The site on the UPF0235 protein D5R95_06105 from Methanosalsum natronophilum posed a problem of mixed chemistry. Aromatic and aliphatic side chains lay among lysines, arginines and glutamates, and an antibody Fv had to cover the greasy parts without stranding the charges. The structures and binding effects described here all came from computer prediction, not from experiments.

Target sequence: MELEEAIKDIDDGILLKLEIIPGSKENHVPYAYNSWRKTIKVKITEEPKCGKANLQLIDVLASFFGVKQNKIEIIKGLKNHRKTIKIKDISYNSVIKKLIDAL

Starting Fv: VH: QVQLQQSGPEDVKPGASVKISCKASGYSFEKFHPSINWVKQSPGKGLEWLAHISALHHKDYNPSLKSRATLTVDKSSSTVYLELRSLTSEDSSVYYCARLGVTKGGKYYTYWGQGTTVTVSS VL: DIVMTQTPSSLPVSLGDQASISCRSSQSLLDDEGETYLEWYLQKPGQSPKLLIYKASNRASGVPDRFSGSGSGTDFTLKISRVEAEDLGIYYCFQVFEDDLTFGAGTKLELK

Residues are numbered sequentially along each chain, not by an antibody scheme. Each mutant was compared with the template, the best design up to that point.

## Mutant 1: CDR-H1, H3 and L1

With heavy-chain K31E+L100I and light-chain D31G+Y37K, predicted affinity fell steeply. No reliable binding mode emerged, leaving only the old contacts as clues. Glycine could not replace light-chain Asp31's salt bridge to target Arg82, and lysine put a positive charge where light-chain Tyr37 had rested against target Trp36 and Arg37.

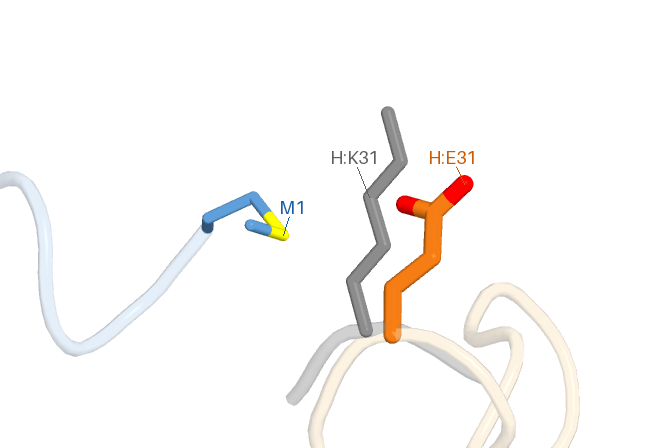
Heavy-chain K31E near target Met1, overlaid on the earlier pose, with the old side chain gray, the new one orange and target residues blue. In every panel, a dashed line is a polar contact in that particular model; some don't hold up in repeat predictions, and the text doesn't count them.

## Mutant 2: CDR-H1, L1 and L3

Heavy-chain Y27H with light-chain E33R+F97Y+L101M was predicted to be severely damaging. The model could not place this mutant with confidence. Light-chain Glu33 had paired with target Lys76 and Arg82, so charge reversal was a plausible culprit, though untested alone.

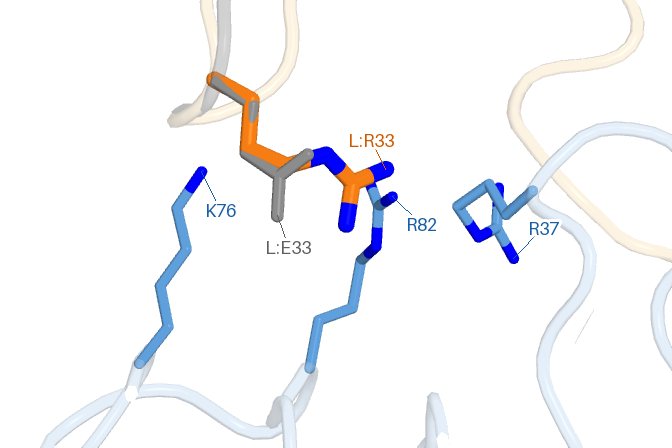
Light-chain E33R with target Arg37, Lys76 and Arg82, overlaid on the earlier pose.

## Mutant 3: CDR-H1, H2, L1 and L2

Heavy-chain K31S+H58Y and light-chain Y37F+A56V lowered predicted affinity sharply and left the pose uncertain. Heavy-chain His58 had hydrogen-bonded to target Tyr31 and leaned on Tyr31 and Ala32, where a longer ring may have fitted poorly. Light-chain Y37F removed only a hydroxyl, and its share was unclear.

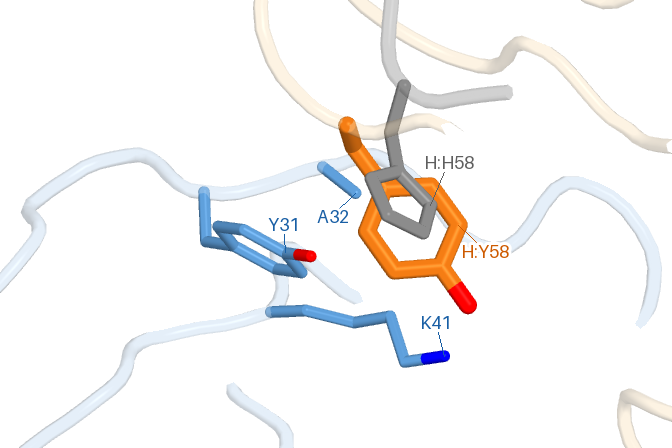
Heavy-chain H58Y with target Tyr31, Ala32 and Lys41.

## Mutant 4: CDR-H1

For heavy-chain P34Q+S35R, the predicted loss was large, with no dependable complex. Heavy-chain Ser35 had hydrogen-bonded to target Glu2 and Ser35. Arginine complements glutamate in charge but was probably too bulky here.

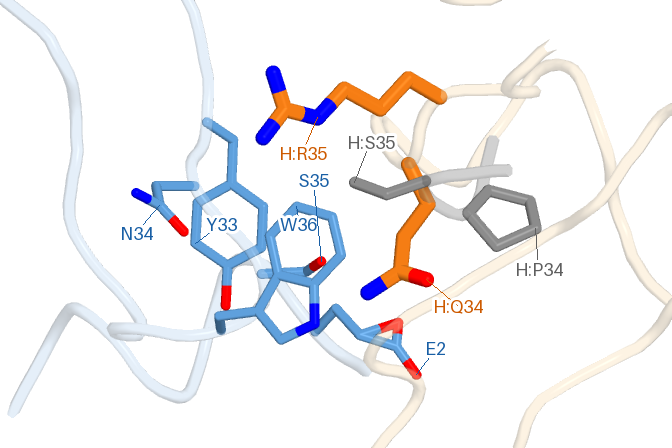
Heavy-chain P34Q+S35R with target Glu2 and Tyr33 through Trp36.

## Mutant 5: CDR-H3 and L3

Predicted affinity dropped far below the template's with heavy-chain L100F and light-chain D99A. The geometry was unresolved, but alanine could preserve neither the aspartate's salt bridge to target Lys41 nor its hydrogen bond to Asn34. Phenylalanine may also have crowded target Trp36, the leucine's former partner.

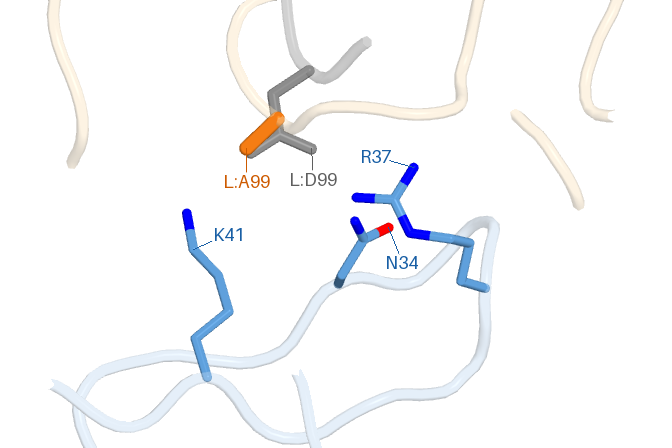
Light-chain D99A with target Asn34, Arg37 and Lys41.

## Mutant 6: CDR-H1, H3 and L1

Heavy-chain P34K+N37I+Y108F plus light-chain D32E was predicted to be highly damaging, and its docking was unreliable. Heavy-chain Tyr108, which had hydrogen-bonded to target Trp36, lost its hydroxyl. Light-chain Asp32, which had bonded to target Asn80, grew by a methylene.

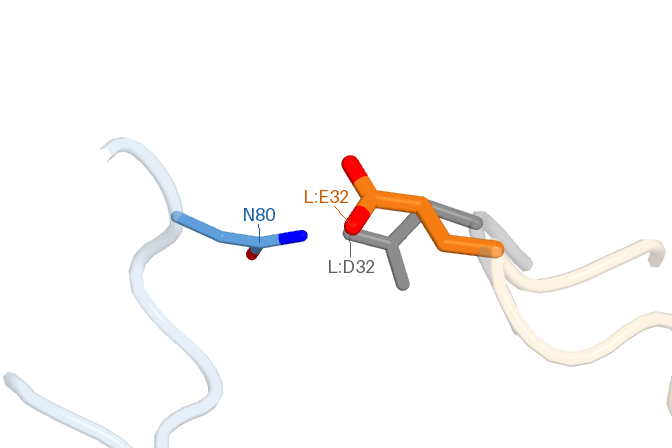
Light-chain D32E with target Asn80, overlaid on the earlier pose.

## Mutant 7: CDR-L1 and L3

Light-chain E39D+L101P made predicted affinity fall, and the binding mode became doubtful. Both original residues had met target Trp36, the glutamate through a hydrogen bond and the leucine through packing. Shorter replacements may not have reached the indole.

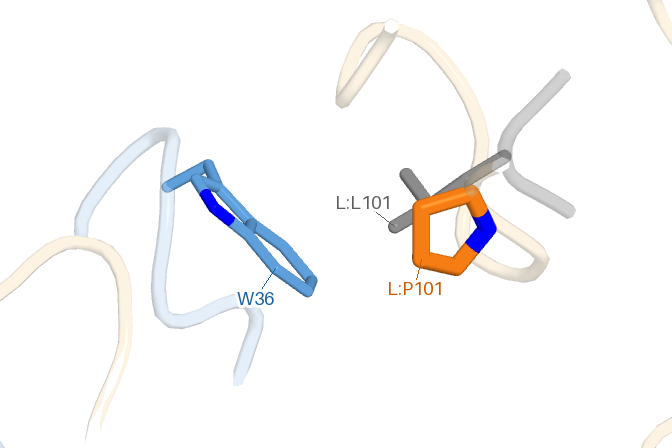
Light-chain L101P with target Trp36.

## Mutant 8: CDR-H2, H3 and L1

Heavy-chain L56Q+T103Y+K104R and light-chain D32L brought a steep fall in predicted affinity, without a trustworthy structure. Heavy-chain Leu56 had nestled among target Leu3, Pro30, Ala32, Tyr33 and Leu103, greasy surroundings unlikely to suit an amide. Light-chain Leu32 could not supply a side-chain hydrogen bond to target Asn80.

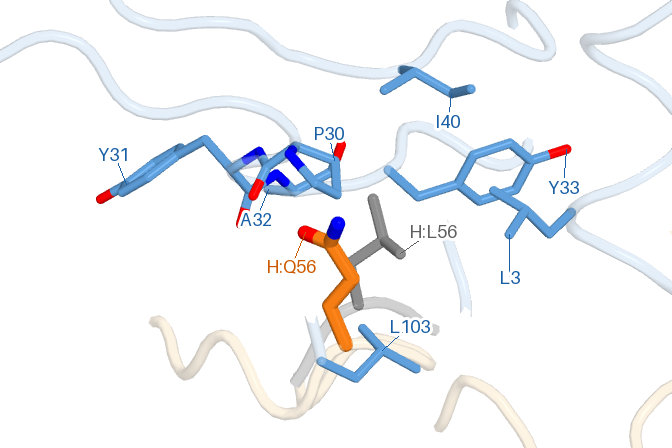
Heavy-chain L56Q among target Leu3, Pro30, Tyr33 and Leu103, overlaid on the earlier pose.

## Mutant 9: CDR-H2, H3 and L1

The combination of heavy-chain L56F+R99G+Y108G and light-chain D31L was predicted to be very damaging. No pose was convincing. It removed heavy-chain Arg99's charge at target Glu2, light-chain Asp31's at target Arg82, and a ring against target Trp36, so phenylalanine's fit in the leucine's pocket could not be judged.

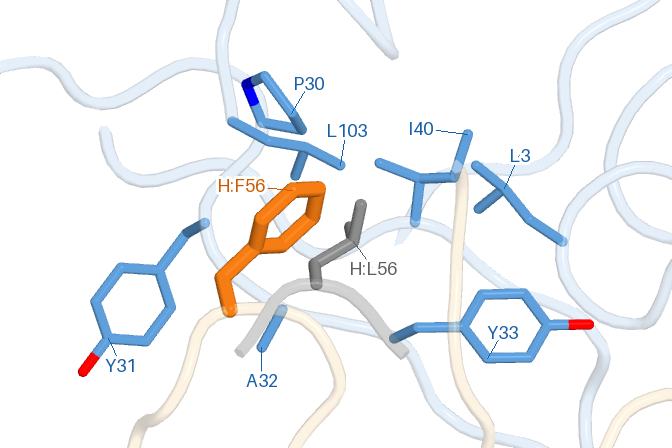
Heavy-chain L56F among target Leu3, Pro30, Tyr33 and Leu103, overlaid on the earlier pose.

## Mutant 10: CDR-H2 and H3

Under heavy-chain H58I+T103R, predicted affinity plunged and the placement was uncertain. Isoleucine lacked the histidine's ability to hydrogen-bond to target Tyr31. Arginine replaced a threonine that had grazed target Glu5 and Lys38, and the lysine may have repelled it.

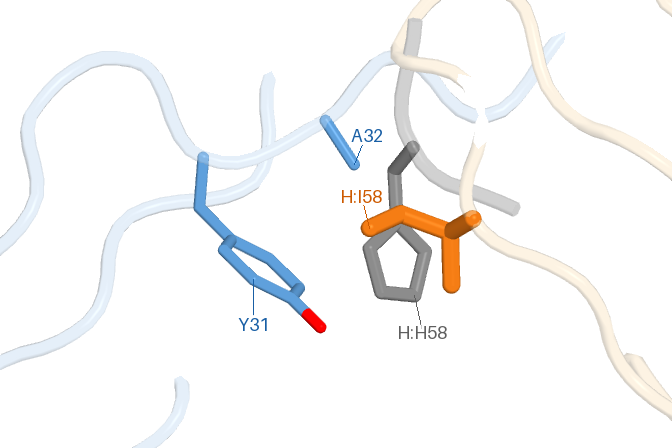
Heavy-chain H58I with target Tyr31 and Ala32.

## Mutant 11: CDR-H1, H3 and L3

Heavy-chain F32Y+K104R with light-chain V96E+F97D caused a major predicted loss and yielded no credible arrangement. Heavy-chain Phe32 had lain on target Met1, Leu3, Ile96, Ile100 and Leu103, and light-chain Val96 on target Trp36. Adding a hydroxyl and a carboxylate at these nonpolar contacts may have been costly.

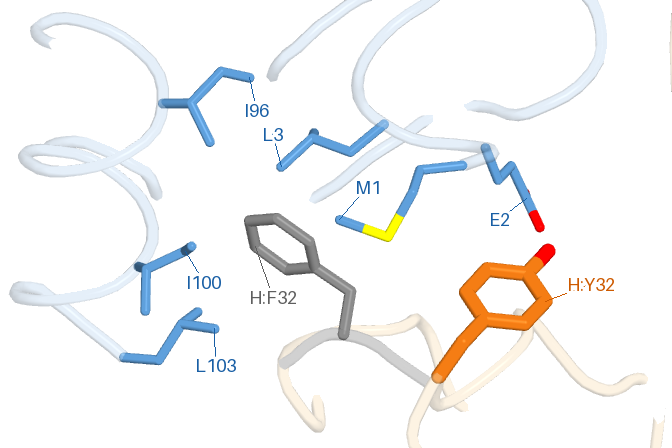
Heavy-chain F32Y with target Met1, Leu3, Ile96, Ile100 and Leu103, overlaid on the earlier pose.

## Mutant 12: CDR-H3, L1 and L3

Heavy-chain T103Y+K104R and light-chain D32T+D99L were together predicted to be strongly damaging. The complex was again ill-defined. Light-chain Leu99 offered target Lys41 no countercharge, light-chain Thr32 altered target Asn80's partner, and the heavy chain gained bulk near target Glu5 and Lys38.

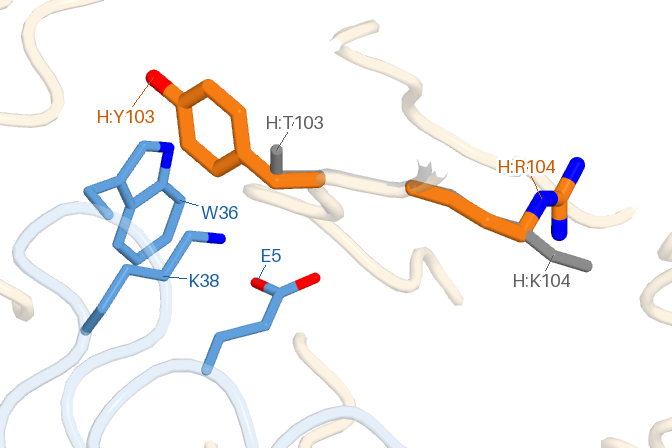
Heavy-chain T103Y+K104R with target Glu5, Trp36 and Lys38, overlaid on the earlier pose.

## Mutant 13: CDR-H1 and H2

With heavy-chain E30K+S54D, predicted affinity rose sharply, and this mutant became the template. Heavy-chain Ser54 had only brushed target Ala32 and Tyr33, whereas aspartate sat against both and hydrogen-bonded to the Tyr33 backbone. Anchoring that strand was the likelier explanation, since heavy-chain position 30 made no lasting contact either way, but neither substitution was tested alone.

Elsewhere, heavy-chain Tyr108 switched its hydrogen bond to the backbone of target Trp36. Light-chain Glu33 lost its bridge to target Lys76, and light-chain Asp99 its bond to target Asn34.

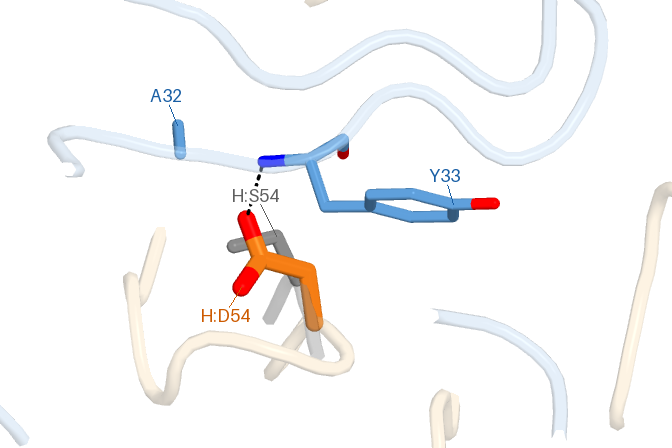
Heavy-chain S54D with target Ala32 and Tyr33.

## Mutant 14: CDR-H1 and H2

Heavy-chain F32I+H58R was predicted to be damaging. In the new template, heavy-chain Phe32 no longer held the target, while isoleucine reached target Met1. Arginine kept the histidine's packing on target Tyr31 and Ala32 and added a hydrogen bond to Tyr31. These contacts did not explain the decline.

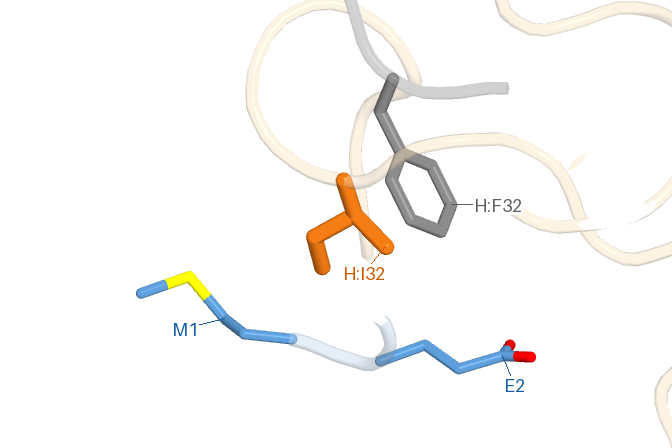
Heavy-chain F32I with target Met1 and Glu2.

## Mutant 15: CDR-H3 and L3

Predicted affinity fell with heavy-chain L100T and light-chain D99E. Threonine still touched target Trp36, and glutamate still paired with target Lys41. However, heavy-chain Tyr108 and light-chain Glu39 lost their hydrogen bonds to target Trp36, as did heavy-chain Thr103 to target Lys38. The altered side-chain sizes may have unsettled these neighbors.

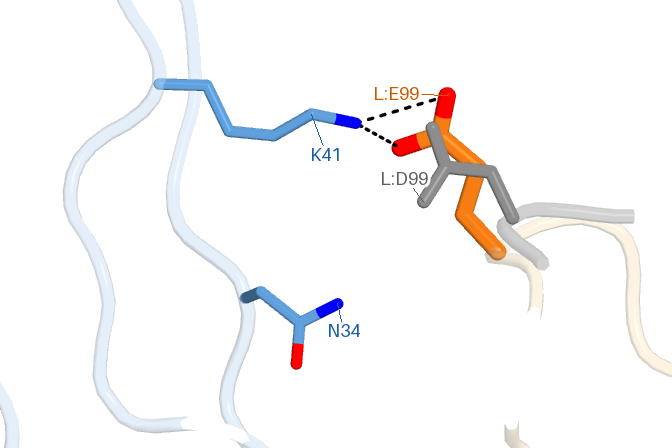
Light-chain D99E with target Asn34 and Lys41.

## Mutant 16: CDR-H1, H2, H3 and L1

Heavy-chain P34L+D60L+T103S with light-chain Y37F was predicted to be advantageous, and all four substitutions were carried forward. Heavy-chain Ser103 hydrogen-bonded to target Glu5 as well as Lys38, the threonine's partner. Light-chain Phe37 retained the packing on target Trp36 and Arg37, suggesting that the hydroxyl was dispensable here. Heavy-chain Leu34 just reached target Glu2, and position 60 stayed clear of the target.

Heavy-chain His33 also settled on target Ile100, heavy-chain Ser35 gained a backbone bond to target Glu2, and light-chain Asp31 paired with target Arg37, although heavy-chain Tyr108 stopped packing against target Trp36. No single substitution could be credited.

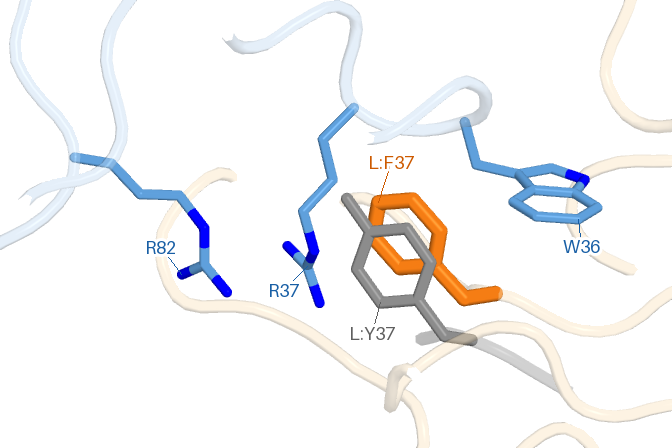
Light-chain Y37F with target Trp36, Arg37 and Arg82.

## Mutant 17: CDR-H2

Heavy-chain D54V+A55K cut predicted affinity drastically. Valine could not reproduce the aspartate's bond to the target Tyr33 backbone and drifted out of contact. Lysine left the alanine's place against target Leu3 and Tyr33 to bond with the backbone of Ile100 and Leu103. The Fv shifted, and heavy-chain Ser35 lost hold of target Glu2.

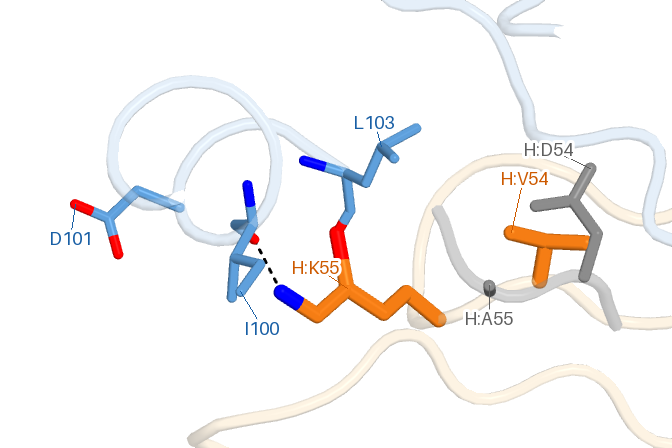
Heavy-chain D54V+A55K with target Ile100, Asp101 and Leu103, the old binder overlaid on the new pose.

## Mutant 18: CDR-H2, H3 and L3

Heavy-chain D54T+L56I+V102A and light-chain F97L were predicted to be severely damaging. Threonine only skimmed target Ala32 and Tyr33, and isoleucine failed to occupy the leucine's pocket, perhaps because both branch close to the backbone. The Fv moved, again parting heavy-chain Ser35 from target Glu2. Light-chain Leu97 kept the backbone bond to target Arg37, which needed no particular side chain.

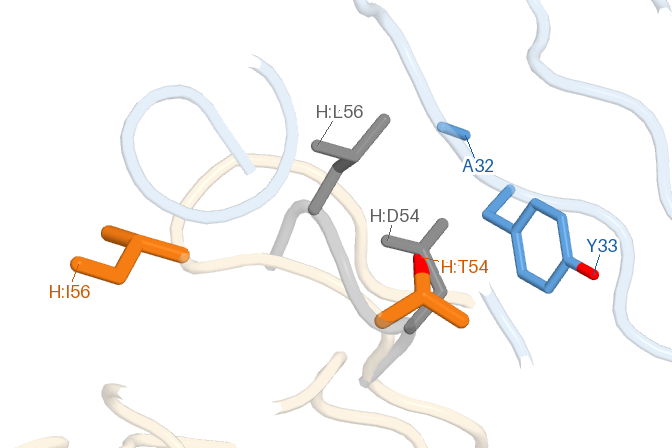
Heavy-chain D54T+L56I with target Ala32 and Tyr33, the old binder overlaid on the new pose.

## What the target wants

Mutant 16 was the best design overall, carrying heavy-chain E30K+P34L+S54D+D60L+T103S and light-chain Y37F. Its interface was modelled confidently, and its predicted affinity far exceeded that of the starting Fv.

Final Fv: VH: QVQLQQSGPEDVKPGASVKISCKASGYSFKKFHLSINWVKQSPGKGLEWLAHIDALHHKLYNPSLKSRATLTVDKSSSTVYLELRSLTSEDSSVYYCARLGVSKGGKYYTYWGQGTTVTVSS VL: DIVMTQTPSSLPVSLGDQASISCRSSQSLLDDEGETFLEWYLQKPGQSPKLLIYKASNRASGVPDRFSGSGSGTDFTLKISRVEAEDLGIYYCFQVFEDDLTFGAGTKLELK

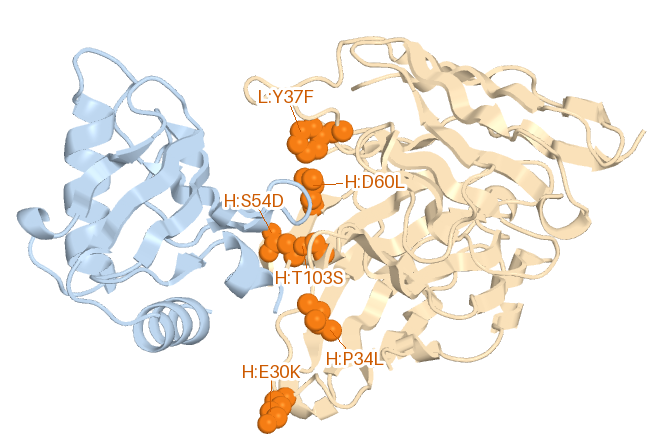
The final complex, with the target pale blue, the binder pale orange and side chains that differ from the start as orange spheres.

The predictions favored a close fit along target Tyr31 to Tyr33: heavy-chain Asp54 bonding to the backbone, small Ala55 beside it, Leu56 in the hydrophobic pocket and His58 on the strand. Target Trp36 was best enclosed by heavy-chain Leu100 and light-chain Phe37, Val96 and Leu101, with light-chain Glu39 supplying a hydrogen bond.

Around these patches, the preferred design set light-chain Asp31, Asp32 and Asp99 against target Arg37, Arg82 and Lys41, respectively. Heavy-chain Arg99 and Ser35 held target Glu2, and heavy-chain Ser103 linked target Glu5 and Lys38.

Because substitutions always came in groups, the cautions remained inferences. The predictions argued against beta-branched residues at heavy-chain 54 and 56, bulk at heavy-chain 35, 55 and 103, shortened or charged replacements for the side chains around target Trp36, and removal of the light-chain aspartates facing the target's basic residues.